Client: The target is an RNA-binding protein from an unclassified Candidatus Omnitrophota organism: MTRKKGKKPEEIGLIISQVIKKLDTKTHGSIEEIVQAWHNAVEAKAISHTKPVAIKKNILTIEVDSSTWLYMLSLKKKNTLLKMQKALGKEKIKDIRFRMGEIM

The starting antibody Fv, with heavy (HC) and light (LC) chains each numbered sequentially, is: VH: QVQLVQSGSEVKKPGASVKVSCKASGYTSTNPAVSWVRQAPGQGLEWMGWINFDTGRTKYGNNLQGRVTVTTDTSTATAYMEVRSLTSDDTAVYYCARPINPFLDYGLAVWGQGTLVTVSS VL: DVVMTQSPLSLPVTLGQPASISCRSSQSLLDGFGINQLNWFQQRPGQSPRRLIYKASTRDSGVPDRFSGSGSGTTFTLKISRVEAEDVGIYYCMQSERRPLTFGQGTKVEIK

Predicted starting complex, target first:
Amino acid sequence: MTRKKGKKPEEIGLIISQVIKKLDTKTHGSIEEIVQAWHNAVEAKAISHTKPVAIKKNILTIEVDSSTWLYMLSLKKKNTLLKMQKALGKEKIKDIRFRMGEIM
Amino acid sequence: QVQLVQSGSEVKKPGASVKVSCKASGYTSTNPAVSWVRQAPGQGLEWMGWINFDTGRTKYGNNLQGRVTVTTDTSTATAYMEVRSLTSDDTAVYYCARPINPFLDYGLAVWGQGTLVTVSS
Amino acid sequence: DVVMTQSPLSLPVTLGQPASISCRSSQSLLDGFGINQLNWFQQRPGQSPRRLIYKASTRDSGVPDRFSGSGSGTTFTLKISRVEAEDVGIYYCMQSERRPLTFGQGTKVEIK
Repeated sequence: MTRKKGKKPEEIGLIISQVIKKLDTKTHGSIEEIVQAWHNAVEAKAISHTKPVAIKKNILTIEVDSSTWLYMLSLKKKNTLLKMQKALGKEKIKDIRFRMGEIM
Repeated sequence: QVQLVQSGSEVKKPGASVKVSCKASGYTSTNPAVSWVRQAPGQGLEWMGWINFDTGRTKYGNNLQGRVTVTTDTSTATAYMEVRSLTSDDTAVYYCARPINPFLDYGLAVWGQGTLVTVSS
Repeated sequence: DVVMTQSPLSLPVTLGQPASISCRSSQSLLDGFGINQLNWFQQRPGQSPRRLIYKASTRDSGVPDRFSGSGSGTTFTLKISRVEAEDVGIYYCMQSERRPLTFGQGTKVEIK
């Protein structure tokens, strides 16, 4: 989404909606940003083979559905982490951990 | 908006198989999983299994004891569900359903119209 | 499997009055991000299920704000602040944290 509506009454309505959404999803909003950064940092093909499953001590755990994808993502981890840190800040994500898992 | 359009109702005899199709239109870059859920007359909802369109990976519910196979045809954006060795207990409306939200939403946001399968002797 | 238990199973209501449906899970539905993976669905007579609520409390697009969800962990509630005639149907909770996905038994809402 690149643009908000430019009229003053619509701007007020949008601002109120953003505040309500921020209050309702305060913790979830931060996690949604991390998940979105993951999706933006990897190839579209990789998205369907991965699932962000947890964040603990700023380490994002990603489940991967095959050893081939696990290996490929591990080779690219440094670049992927740099992209995510550029989007989120280094304090938000310090490392990415991959493990095998079931993906829905 | 994403729509799921299912194949028409079917009447089968005990012991036969049925294959229901579910075609997605308006597909976006959302979670590619498709679930199958059934509902016997007057009964609740039972999750049967799911398939990932992109990978072909499947998982099935415990109640169907290997009688269900789900597959996909990615060229037509269609998922299929086959139930083998039908009994009258398999008479139900069969739904396909899928998540859409990329923000950690793995529920069943979109539902097909349902396919009535009647198993009678 | 995660067992989902709804109460009541039958809920006769008066138009304009509130309604409340409970759902309990046999295991916590909090995921690794601390998000409750609980969903609420409405099934009007003769129709496919329609999702109302996901993540325990987030209304789906187009769902009237008279519907609200609450709860965490293993105990959840769907509330309708003022029941309308179009709200007649069966309501289901469903957990999406573990496979298989499992539903509650359903709560039939009907007008007295």

Consultant: All structures and binding effects here are predicted from modelled interfaces, not measured.

Client: In the first trial, is the interaction with the target likely to be reinforced by LC G32P?

Consultant: No, it is likely badly undermined. This CDR-L1 glycine lightly brushes the target strand at V53, A54 and I55, and with proline the model finds no reliable binding arrangement. Proline restricts the backbone and lacks an amide hydrogen, so it may keep the loop from lying against the strand.

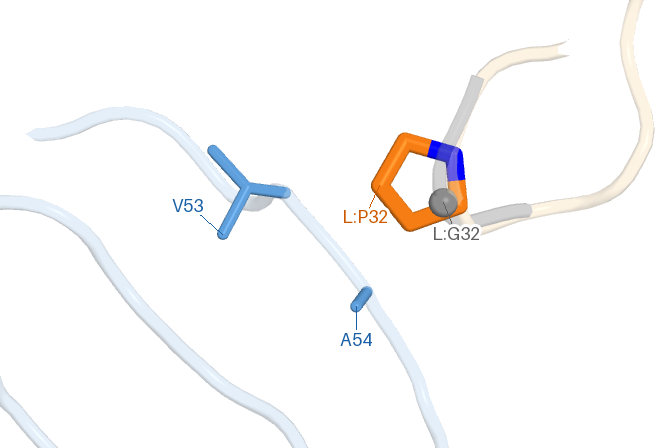
LC G32P laid onto the earlier design's pose near target V53 and A54, with the old residue gray, the new one orange and target residues blue. Only one of the repeated predictions is pictured each time, with dashes for its possible hydrogen bonds; the text follows the consensus of the predictions, so the two can differ.

Client: Should the HC L104I variant bind worse than the starting design?

Consultant: No, it should bind about the same. In CDR-H3, leucine rests on target V35, while isoleucine rests on target I31 and E32. The binder shifts, HC F103 takes over the V35 contact, and LC K55 loses its salt bridge to target E32. Either hydrophobic side chain seems to suit this helix, and the starting design remains the current lead.

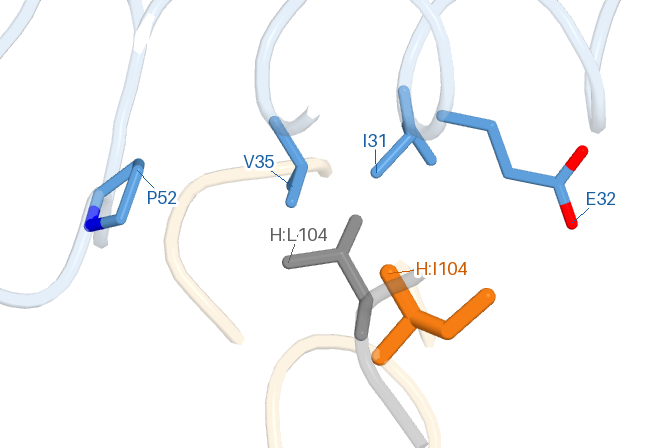
HC L104I with target I31, E32, V35 and P52.

Client: Would HC F103Y + LC R99S disrupt binding?

Consultant: No, the pair is predicted to enhance it and becomes the current lead. HC 103, in CDR-H3, moves from target E32 and Q36 to V35 and H39. In CDR-L3, the arginine lies against target M104, whereas serine only grazes target E102. As the binder resettles, HC L104 trades target V35 for E32, and the LC K55 salt bridge goes. Tyrosine may suit this partly polar helix face, but neither substitution is tested alone, so they share the credit.

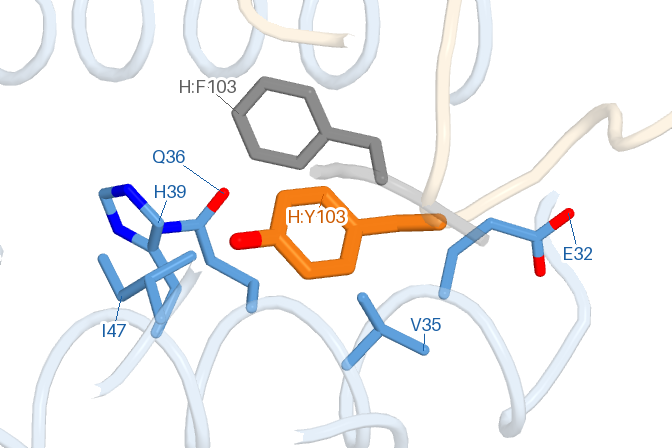
HC F103Y with target E32, V35, Q36, H39 and I47.

Client: Up, down, or flat: binding after HC S29L?

Consultant: Flat, by prediction. Neither residue at this CDR-H1 position keeps a lasting hold on the target. The binder shifts and LC G32 gains a backbone hydrogen bond to target I55, without evident benefit. The current lead stays.

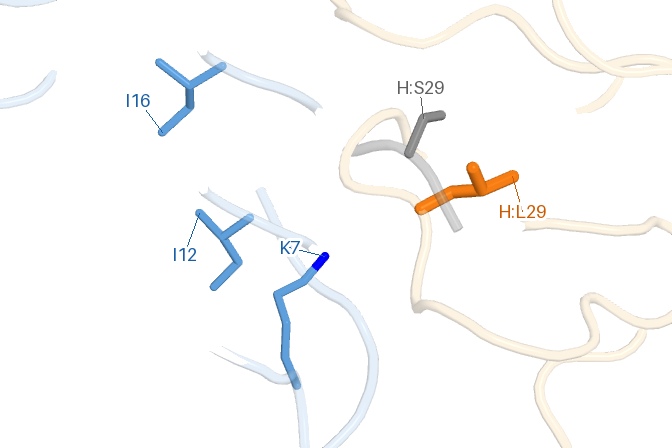
HC S29L with target K7, I12 and I16.

Client: Is LC G32R likely to reinforce the interaction?

Consultant: No, it likely undermines it. In the current lead, the glycine makes a backbone-to-backbone hydrogen bond with target V53. Arginine instead packs against V53 and brings its positive charge near target R99. Repulsion may contribute, but since proline also fares poorly, I infer that this spot favors a small, flexible residue that can pair with the strand. Glycine stays.

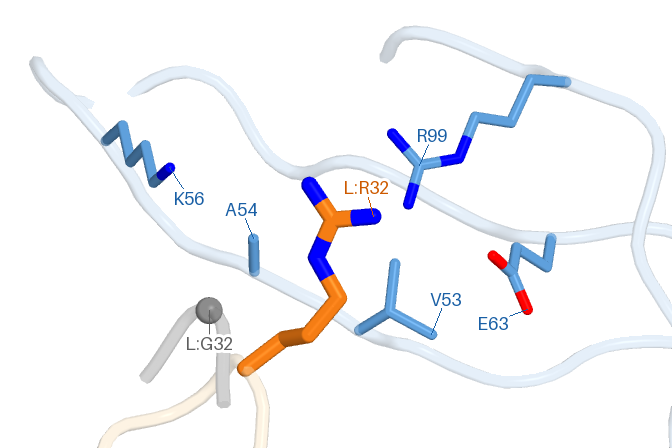
LC G32R with target V53, A54, K56, E63 and R99.

Client: Should HC R57Y bind worse than the current lead?

Consultant: Yes, it is expected to bind worse. This CDR-H2 arginine lies against target D65 and hydrogen-bonds to its backbone. Tyrosine gives up both contacts and only skims target E102 and I103. A long, positive side chain is probably the better partner for this acidic loop residue, and arginine is kept.

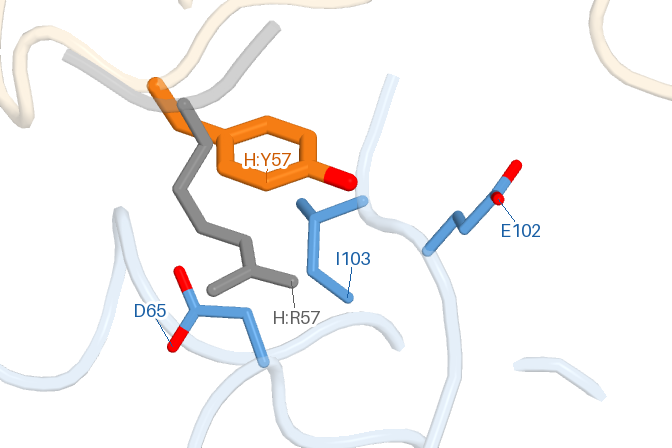
HC R57Y with target D65, E102 and I103.

Client: Would HC T28F disrupt binding?

Consultant: No, predicted binding looks undisturbed. The pose changes, but neither threonine nor phenylalanine settles against the target from this part of CDR-H1. The ring apparently has nothing to grip, and it is not carried forward.

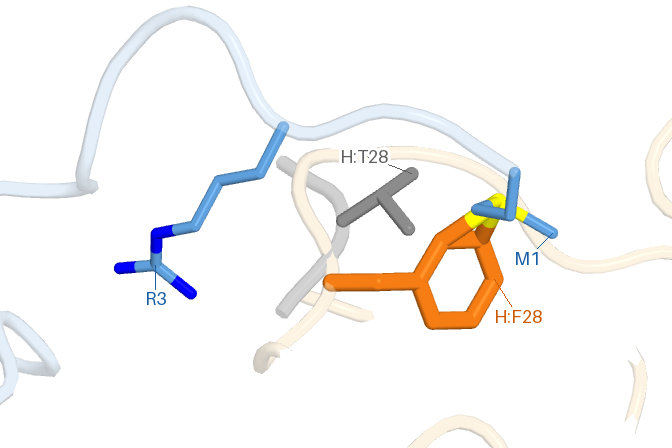
HC T28F, with the old binder laid onto the new pose, and target M1 and R3.

Client: What about HC Y27F: up, down, or flat?

Consultant: Flat in the model. This neighboring CDR-H1 residue has no consistent target contact with or without its hydroxyl, so the substitution removes nothing the interface seems to use. The current lead is unchanged.

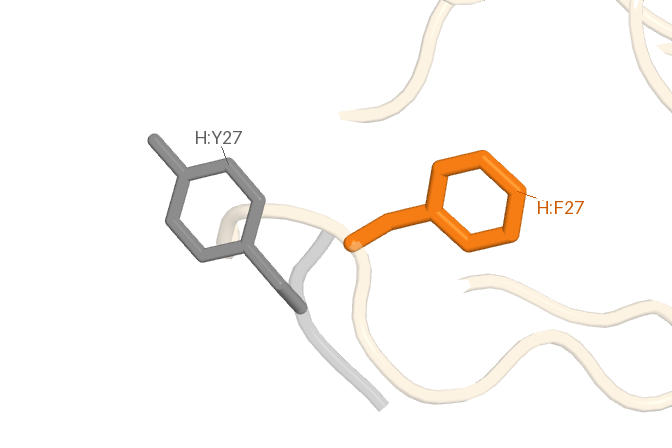
HC Y27F, with the old binder laid onto the new pose and no target residue near enough to draw.

Client: Is the interaction likely to be reinforced by HC G26H + HC N101V?

Consultant: No, it is likely left as is. Neither the CDR-H1 position nor the CDR-H3 position engages the target steadily, before or after. A shift returns HC L104 to target V35 with no clear gain, so neither substitution is kept.

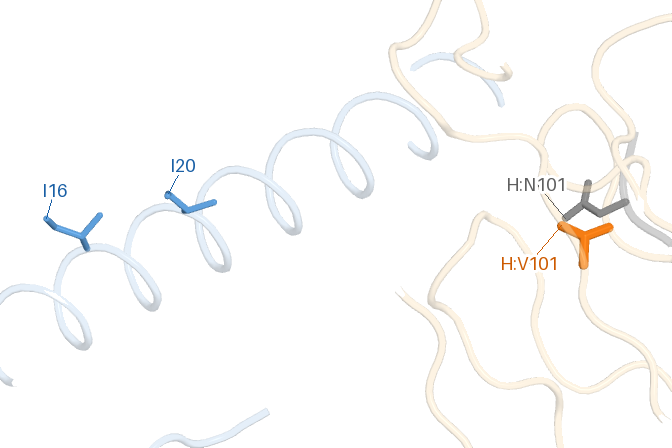
HC N101V with target I16 and I20.

Client: Should we expect HC Y106R to bind worse than the current lead?

Consultant: No, it should bind better, and it becomes the current lead. The CDR-H3 tyrosine packs against target K51, while arginine places a positive charge near that same lysine, which would ordinarily be unfavorable. The binder also shifts, so removing the ring may allow a better overall fit, but the contacts themselves do not explain the gain.

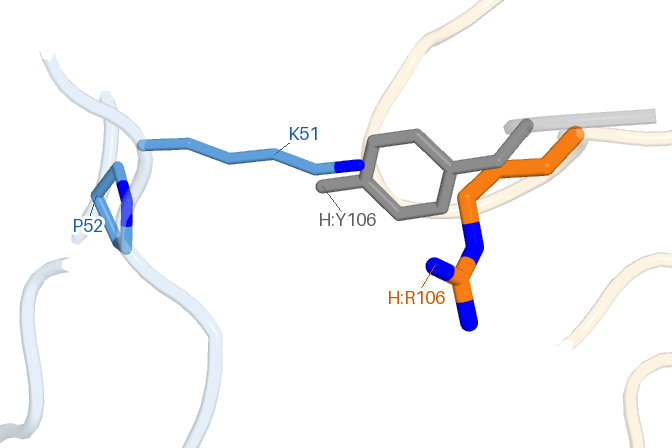
HC Y106R with target K51 and P52.

Client: Would LC F33L disrupt binding?

Consultant: Yes, the prediction is for weaker binding. This CDR-L1 phenylalanine spans target I31 on the helix and P52, V53, A54 and I55 on the strand. Leucine keeps the strand contacts but loses I31, and new hydrogen bonds from HC D54 and HC Y103 do not compensate. The broad ring probably fills this hydrophobic patch better, and it stays.

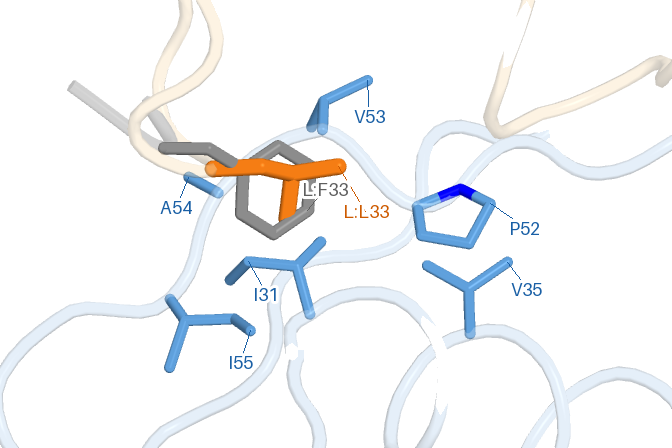
LC F33L with target I31, V35, P52, V53, A54 and I55.

Client: Does binding go up, go down, or stay flat after HC R106N?

Consultant: It is predicted to stay flat. Asparagine removes the like-charge pairing with target K51 and makes only glancing contact with target K51 and M104. Since a neutral residue does about as well, the earlier gain probably owes more to losing tyrosine than to adding charge. The current lead keeps arginine.

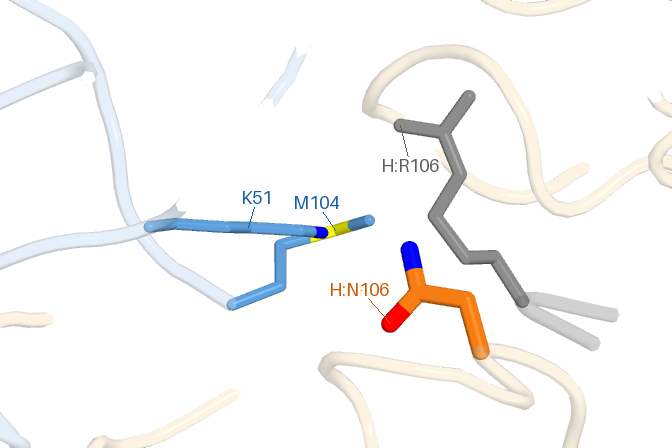
HC R106N with target K51 and M104.

Client: Is HC N101E + LC E97R likely to strengthen the interaction?

Consultant: No, it likely weakens it. These CDR-H3 and CDR-L3 positions have no stable target contacts in either design, and HC K59 even gains packing against target E102, so the contacts do not account for the loss. The altered charges might disturb the loops, but I cannot single out either substitution. Both are dropped.

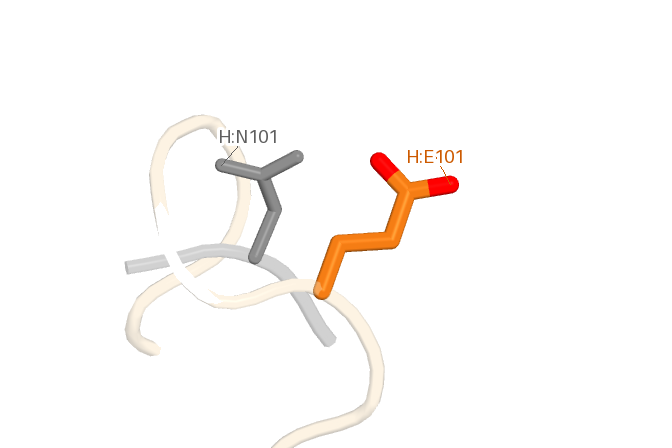
HC N101E, with no target residue near enough to draw.

Client: Should the HC P99R variant bind worse than the current lead?

Consultant: No, it should bind better, and it takes over as the current lead. The proline at the base of CDR-H3 makes no lasting target contact, whereas arginine hydrogen-bonds to the backbone of target M104, the last residue of the sequence. HC A33 loses its packing on M104, but the long hydrogen-bond donor seems to more than repay that.

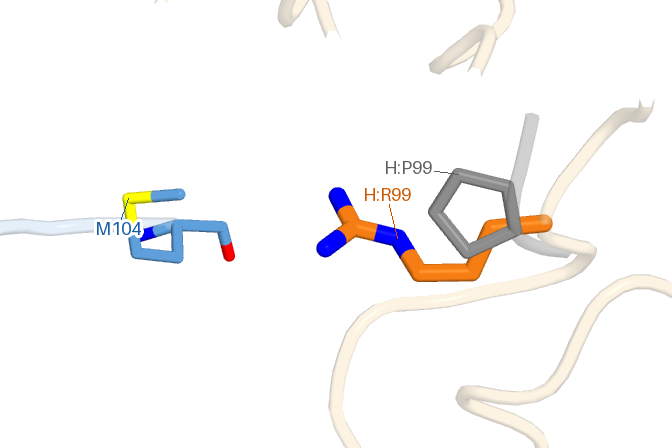
HC P99R with target M104.

Client: Would HC N52T + HC R57Y disrupt binding?

Consultant: Yes, it is disrupted in the model. In CDR-H2, asparagine grazes target I103 and M104, and threonine grazes only I103. Tyrosine now hydrogen-bonds to target D65 and packs against D65 and I103, but it cannot make the arginine's salt bridge to D65. That fits the earlier loss with HC R57Y alone, though the threonine's share is unknown. Neither is kept.

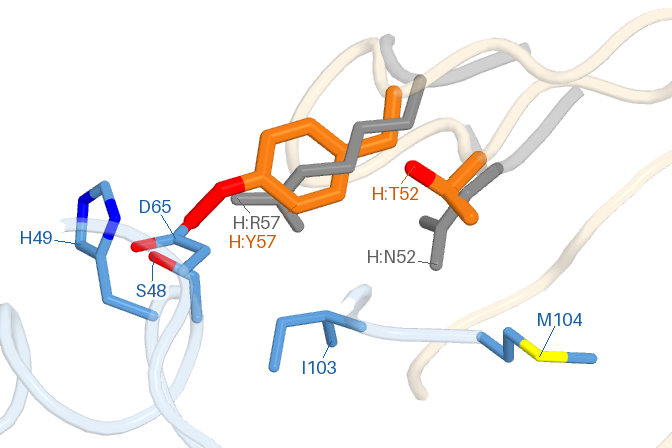
HC R57Y + HC N52T with target S48, H49, D65, I103 and M104.

Client: Up, down, or flat: binding after HC D54T + HC Y103D?

Consultant: Sharply down, by prediction. In CDR-H2, threonine gains packing on target S48, where aspartate has no steady contact in the current lead. At HC 103, tyrosine covers target V35, K51 and P52; aspartate keeps V35 and hydrogen-bonds to target H39 but gives up the other two. HC P102 also loses its backbone hydrogen bond to target K51. Replacing a broad ring with a small charged group is a plausible cause, but it is not isolated here. Both are dropped.

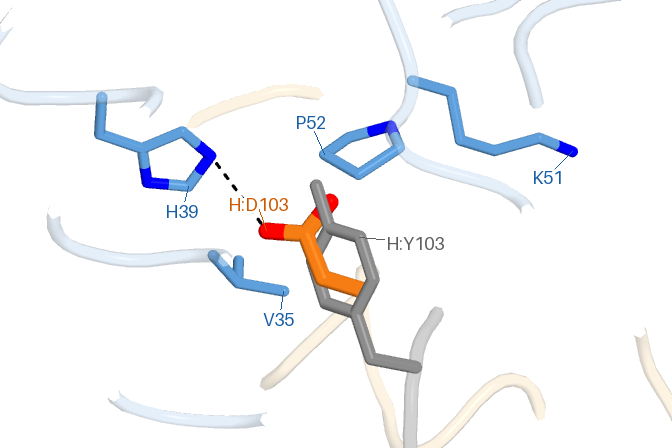
HC Y103D with target V35, H39, K51 and P52.

Client: Now that the current lead carries HC P99R, is LC F33L likely to reinforce the interaction?

Consultant: No, it again likely undermines it. This time leucine touches the same target residues as phenylalanine, including I31, so losing that contact cannot be the whole explanation. The binder shifts, and although CDR-H2 gains contacts with target S48 and H49, HC L104 leaves target I31. The backbone hydrogen bonds from HC P102 to target K51 and from LC G32 to target I55 also disappear. The ring may help seat both loops, and it is retained.

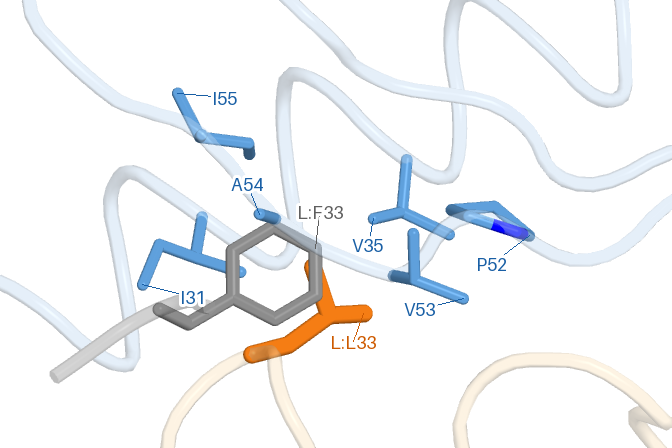
LC F33L with target I31, V35, P52, V53, A54 and I55.

Client: Which design comes out best overall?

Consultant: The one with HC P99R + HC F103Y + HC Y106R + LC R99S. It is predicted to bind far better than the starting design, with moderate confidence in the modelled interface.

Its sequence is: VH: QVQLVQSGSEVKKPGASVKVSCKASGYTSTNPAVSWVRQAPGQGLEWMGWINFDTGRTKYGNNLQGRVTVTTDTSTATAYMEVRSLTSDDTAVYYCARRINPYLDRGLAVWGQGTLVTVSS VL: DVVMTQSPLSLPVTLGQPASISCRSSQSLLDGFGINQLNWFQQRPGQSPRRLIYKASTRDSGVPDRFSGSGSGTTFTLKISRVEAEDVGIYYCMQSERSPLTFGQGTKVEIK

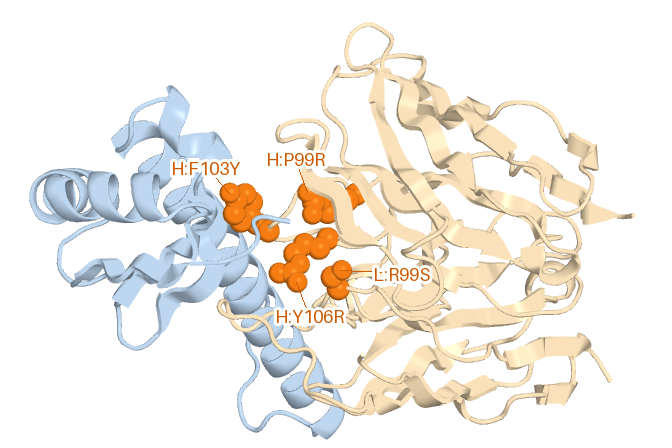
The whole final complex, with the target pale blue, the binder pale orange and side chains that differ from the start as orange spheres.

Client: What does this target want from a binder?

Consultant: The predictions favor hydrophobic cover where the target's helix meets its strand. That means an aromatic ring at LC 33 over target I31 and P52 through I55, and tyrosine at HC 103 over target V35, K51 and P52, though the evidence for the latter comes from paired substitutions. Leucine or isoleucine serves at HC 104, with LC I35 adding packing on target H28 and I31. Glycine at LC 32 and the backbone of HC P102 hydrogen-bond to the strand.

At the target's loops, the predictions favor long, positive side chains: HC R57 for target D65, HC K59 for target E102, and HC R99 for the backbone of target M104, on which HC W50 also packs. At HC 106, arginine is preferred to tyrosine, and asparagine does about as well as arginine.

They argue against proline or arginine at LC 32, leucine at LC 33 and tyrosine at HC 57, and against the pairs HC D54T + HC Y103D and HC N101E + LC E97R. The CDR-H1 substitutions tried make no steady target contact and offer no predicted gain.